Editing a nanobody against a Flavobacterium lipoprotein

An arginine stands on a strand of the target, a lipoprotein from an unclassified Flavobacterium, offering both a positive charge and a long flank to lean on. It shares the site with a tyrosine, an isoleucine and a glutamate, and the binder facing them is a nanobody. All structures and binding effects here are computed, and none has been measured.

The target sequence: MLIIGCHYHRANMVIKNETNRQICYSTLAKNADNKYYEIAAGGKINSHNQDSPIVRGCSDSFKIDINSYSDKLIYIAFYNTEEQQYVFKNIDSMLNTGKLKLMKYSKKELDNMNWVITYSEK

The starting nanobody: EVKLVESGGGLVQPGGSLRLSCAASGSISRLAFMGWYRQTPGKQRDLVADISRFGSTLYGDSVKGRFTISRDNTKNTVYLQMNSLKPEDTAVYYCYGVDRGVKEYWGQGTQVTVSS

Residues are numbered sequentially along each chain, without an antibody numbering scheme. Each round makes an edit to the incumbent, the best design so far, and is judged against it.

What does D50T, in the binder's CDR2, do? Result: it is expected to reduce affinity. The aspartate hydrogen-bonds to target Y8 and lies against target R56, forming a salt bridge. Threonine has no charge to offer, and the variant cannot be placed with confidence.

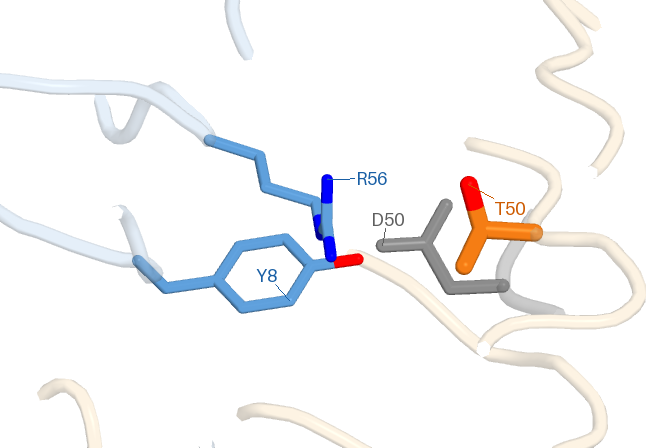
D50T near target Y8 and R56, with the old side chain gray, the new one orange and target residues blue. Dashes in these pictures mark polar contacts in a single prediction; the text goes by what most predictions agree on, which may be fewer bonds.

How does S52A, also in CDR2, fare? Result: it ranks about level, so the incumbent stays. Alanine gives up the serine's hydrogen bond to target E38 and only grazes E38 and R56. Binder R53 gains a hydrogen bond to target Q84, which may compensate.

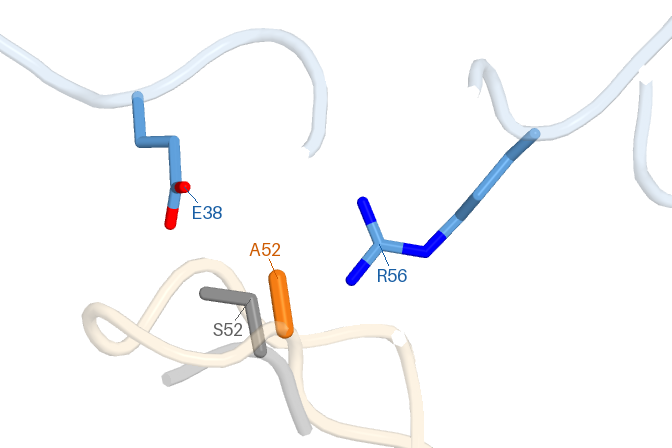
S52A with target E38 and R56.

What about Y96I in CDR3? Result: the predicted effect is positive, and this becomes the incumbent. Both side chains rest against target Y8, but binder V102 now also meets target H9 and R10, and binder E104 packs against target H7. The smaller residue may let the loop settle closer.

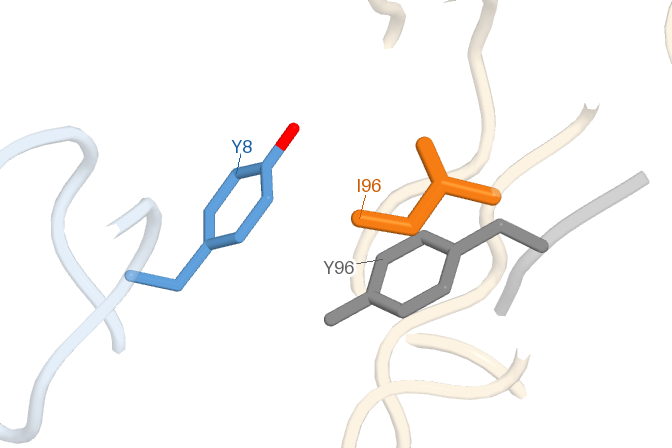
Y96I beside target Y8.

What happens with F33S in CDR1? Result: it is predicted to diminish binding sharply. The phenylalanine ring sits among target Y8, A41, I54 and R56. Serine probably leaves that space empty, and no reliable pose emerges.

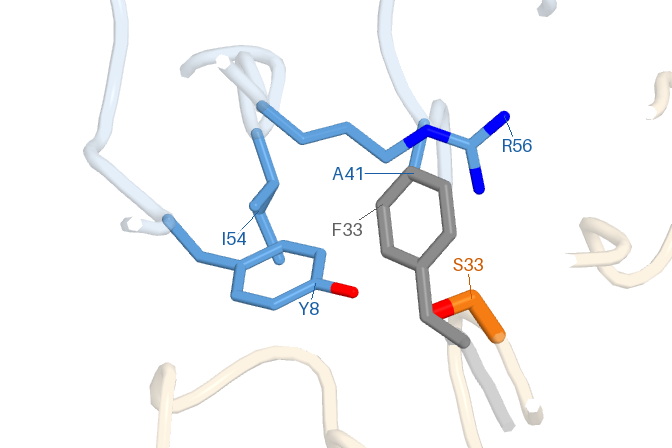
F33S among target Y8, A41, I54 and R56.

Does L58Y in CDR2 change things? Result: little change in affinity is expected, and the edit is set aside. Tyrosine leans on target R56 as leucine does. Binder F54 gains a backbone hydrogen bond with target Y86 while binder S56 loses its backbone bond to R56, perhaps an even trade.

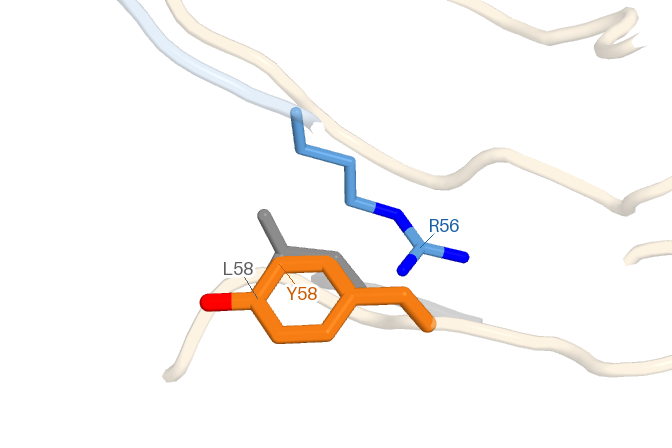
L58Y next to target R56.

And R53K, in the same loop? Result: the predicted effect is neutral, leaving the incumbent in place. Both positive side chains merely brush target Q84. Binder E104 loses its packing against target H7 at no evident cost.

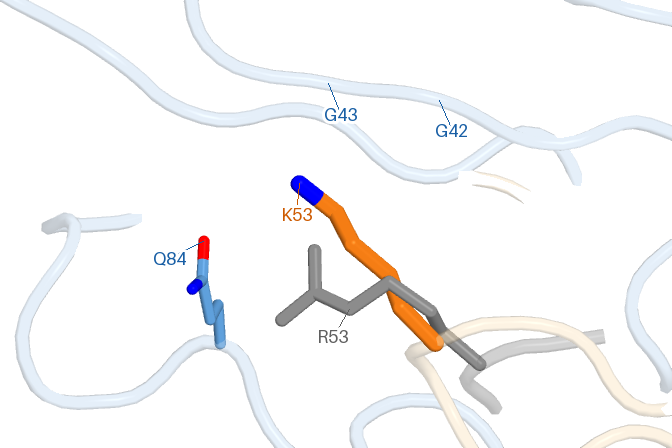
R53K with target G42, G43 and Q84.

How does the binder respond to D50L? Result: it ranks far lower. Leucine is close to aspartate in size, but can form neither the hydrogen bond to target Y8 nor the salt bridge to target R56. The model finds no convincing pose.

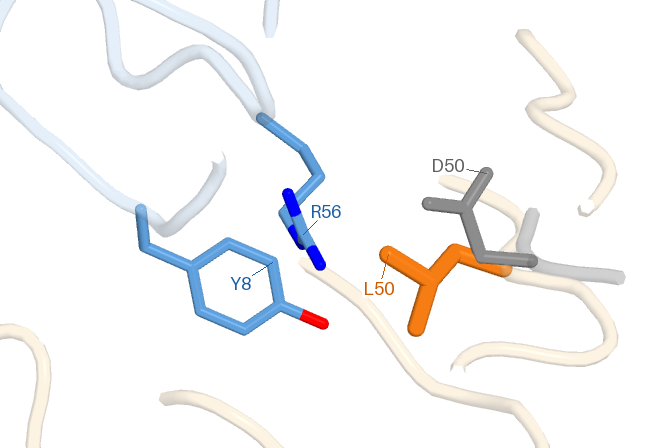
D50L with target Y8 and R56.

What comes of F33R in CDR1? Result: this is expected to hurt badly. The ring that packs against target Y8, A41, I54 and R56 gives way to a flexible, charged chain, and the pose becomes uncertain. A positive charge so near R56 is plausibly unwelcome.

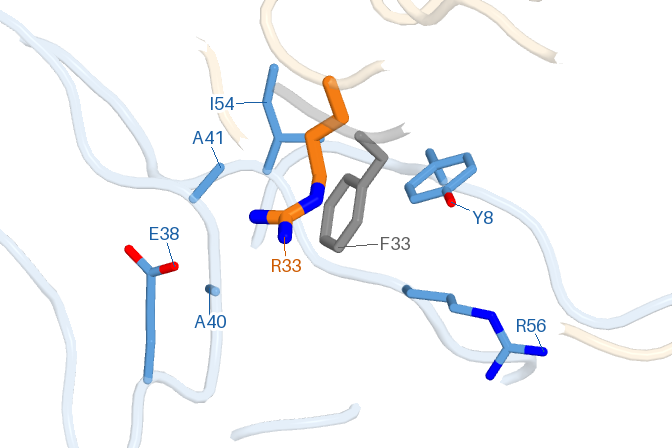
F33R amid target Y8, E38, A40, A41, I54 and R56.

Where does D50Y leave the design? Result: the predicted effect is strongly negative. Tyrosine can form hydrogen bonds, but it is bulky and cannot replace the salt bridge to target R56. No dependable pose is found.

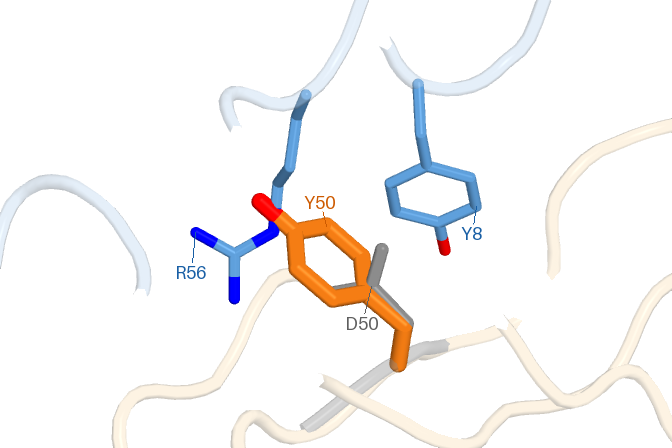
D50Y laid onto the earlier design's pose, with target Y8 and R56.

What does A32R in CDR1 do? Result: it is predicted to boost binding and is carried forward. Alanine hardly reaches target A41 and I54. Arginine lies along target G42, G43 and I54, hydrogen-bonds to the G42 backbone and forms a salt bridge with target D51. Its length and charge seem to suit this glycine loop with an acid nearby.

Elsewhere, binder F54 picks up target Y79. Binder R100 loses hydrogen bonds involving target R10 and G42, but also escapes the like charge of R10.

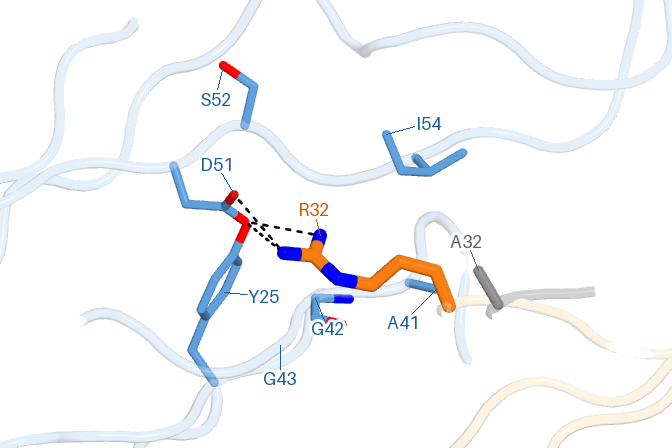
A32R with target Y25, A41, G42, G43, D51, S52 and I54.

How about R100N in CDR3? Result: it ranks lower. In the incumbent, binder R100 also forms a salt bridge with target D51. Asparagine makes a backbone hydrogen bond to target R10 instead, and binder V102 gains contact with target I54, but these apparently do not repay the lost charge pairing.

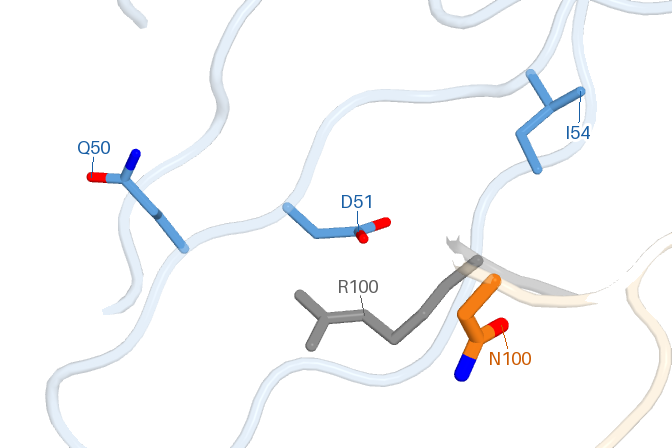
R100N near target Q50, D51 and I54.

What is the effect of D50E in CDR2? Result: it is expected to reduce affinity greatly. Glutamate keeps the negative charge, yet the complex can no longer be modelled with confidence. The extra carbon probably carries the acid past the spot where aspartate engages both target Y8 and R56.

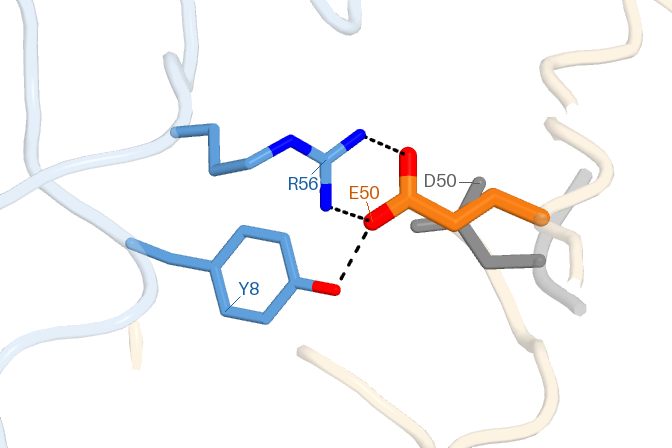
D50E with target Y8 and R56.

And D50Q? Result: a steep drop in binding is predicted, again without a trustworthy pose. Glutamine is both longer than aspartate and uncharged, so it likely fits poorly by target Y8 and R56.

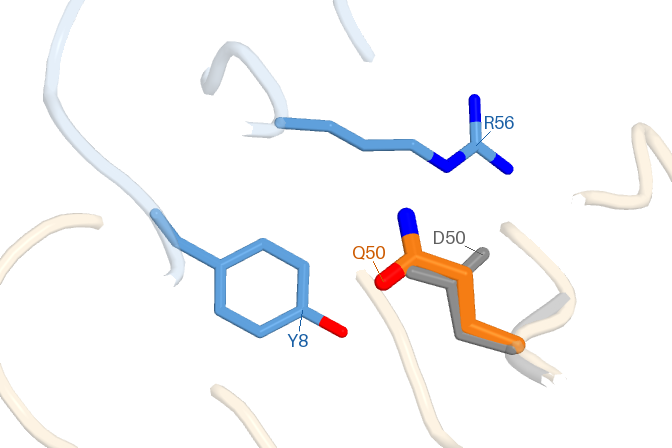
D50Q laid onto the earlier design's pose, beside target Y8 and R56.

What follows from R32L in CDR1? Result: the variant ranks much lower. Leucine packs against target A41 and I54 but forfeits the G42 hydrogen bond and the D51 salt bridge. Binder D50, F54 and S56 lose contacts too, and small gains in CDR3 seem not to make up for it. With alanine also behind arginine, nonpolar contact alone looks insufficient here.

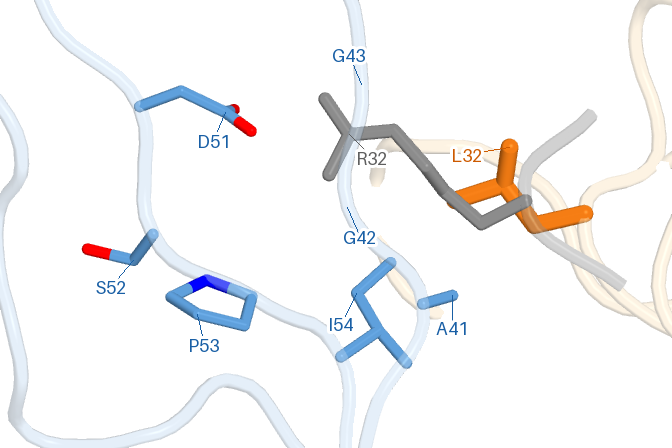
R32L with target A41, G42, G43, D51, S52, P53 and I54.

How does F33Y, next door, turn out? Result: it is expected to enhance affinity and takes over as incumbent. The ring keeps its packing against target Y8, A41, I54 and R56, while the tyrosine adds hydrogen bonds to the backbone of A41 and I54. Its hydroxyl likely satisfies polar groups that phenylalanine cannot. Binder F54 and S56 also gain contact with target F88, though binder D50 stops packing against Y8.

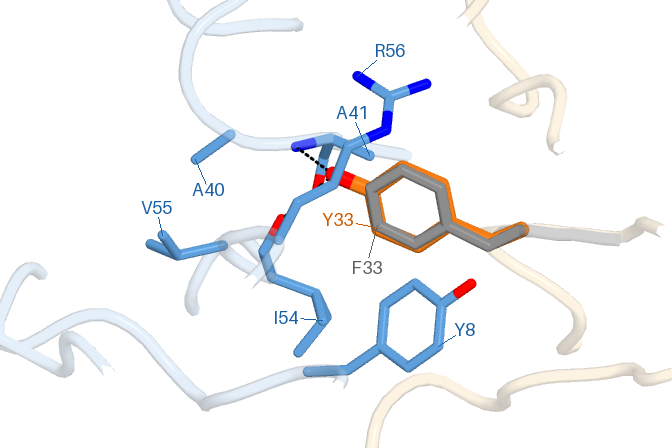
F33Y among target Y8, A40, A41, I54, V55 and R56.

What does D50E do in this new background? Result: the predicted effect is again strongly negative. Aspartate still bonds to target Y8 and R56 in the incumbent, whereas glutamate yields no credible pose. The right charge seems to need the right length.

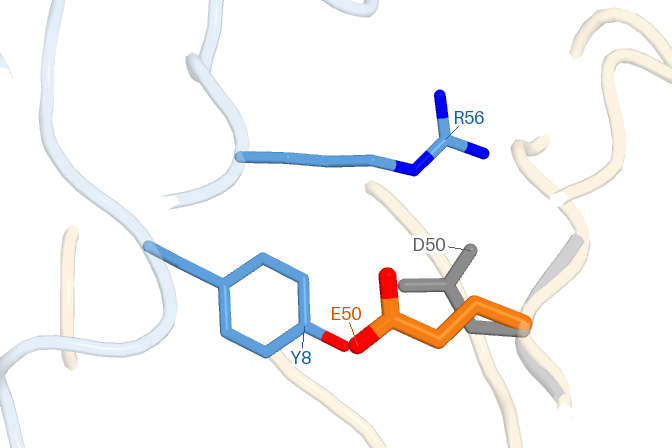
D50E laid onto the earlier design's pose, with target Y8 and R56.

And R100N on the same incumbent? Result: it is predicted to diminish binding heavily. The arginine now hydrogen-bonds to the backbone of target Q50 as well as pairing with target D51. Asparagine trades both for a backbone bond to target R10, which may explain the larger penalty this time. Binder S56 also slips off target F88, while binder R32 and D50 make minor gains.

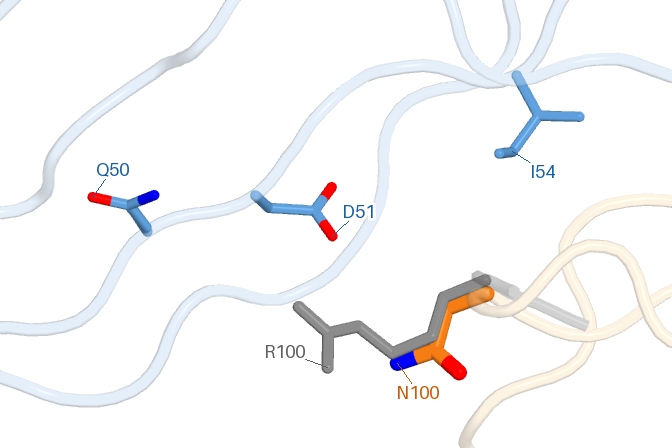
R100N with target Q50, D51 and I54.

What happens with S52H in CDR2? Result: it is expected to hurt a great deal. The serine that hydrogen-bonds to target E38 is gone, and the binder has no well-defined placement. Since alanine is tolerated here, crowding by the ring is a likelier cause than the lost bond.

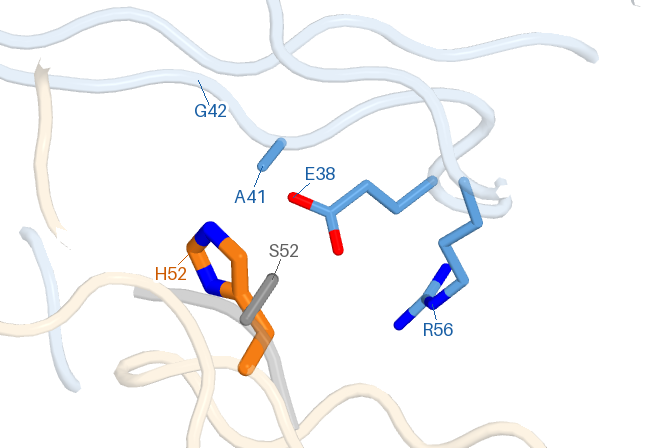
S52H with target E38, A41, G42 and R56.

How does R53G in CDR2 compare? Result: it ranks about the same and is not kept. Glycine removes a positive charge near target K44 and makes only glancing contact with target Q84. Together with the lysine result, this suggests the side chain contributes little.

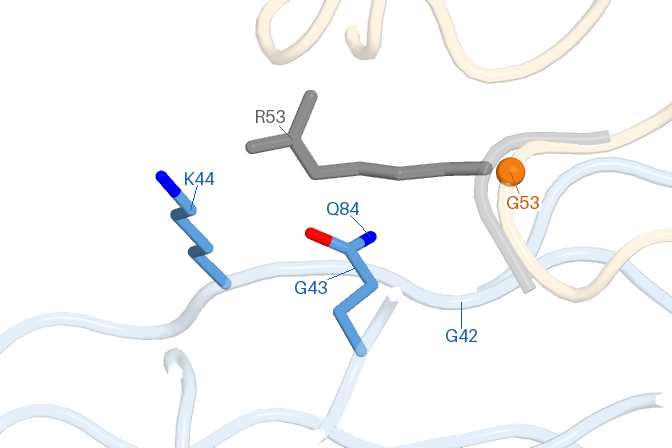
R53G near target G42, G43, K44 and Q84.

The best design overall carries Y96I, A32R and F33Y. It ranks far higher than the start, and its predicted interface is moderately confident.

Its sequence: EVKLVESGGGLVQPGGSLRLSCAASGSISRLRYMGWYRQTPGKQRDLVADISRFGSTLYGDSVKGRFTISRDNTKNTVYLQMNSLKPEDTAVYYCIGVDRGVKEYWGQGTQVTVSS

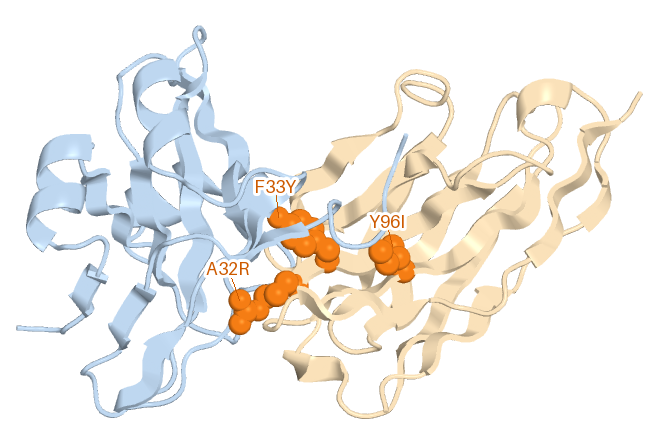
The final complex, with the target pale blue, the binder pale orange and side chains that differ from the start as orange spheres.

What does this target want? The predictions favor a short acid, aspartate, at binder position 50 to engage target Y8 and R56, and an aromatic ring at 33, preferably tyrosine, which also bonds to the target backbone. They favor arginines at binder 32 and 100, both pairing with target D51, a small residue at 52, and isoleucine over tyrosine at 96. Binder F54 sits in a largely hydrophobic patch that includes target L28, Y79, V87, F88 and I91, though no round tests it. Binder positions 53 and 58 tolerate the swaps tried.

The predictions argue against lengthening or neutralizing binder D50, replacing the ring at 33 with a small or charged side chain, putting bulk at 52, or giving up either arginine that faces target D51.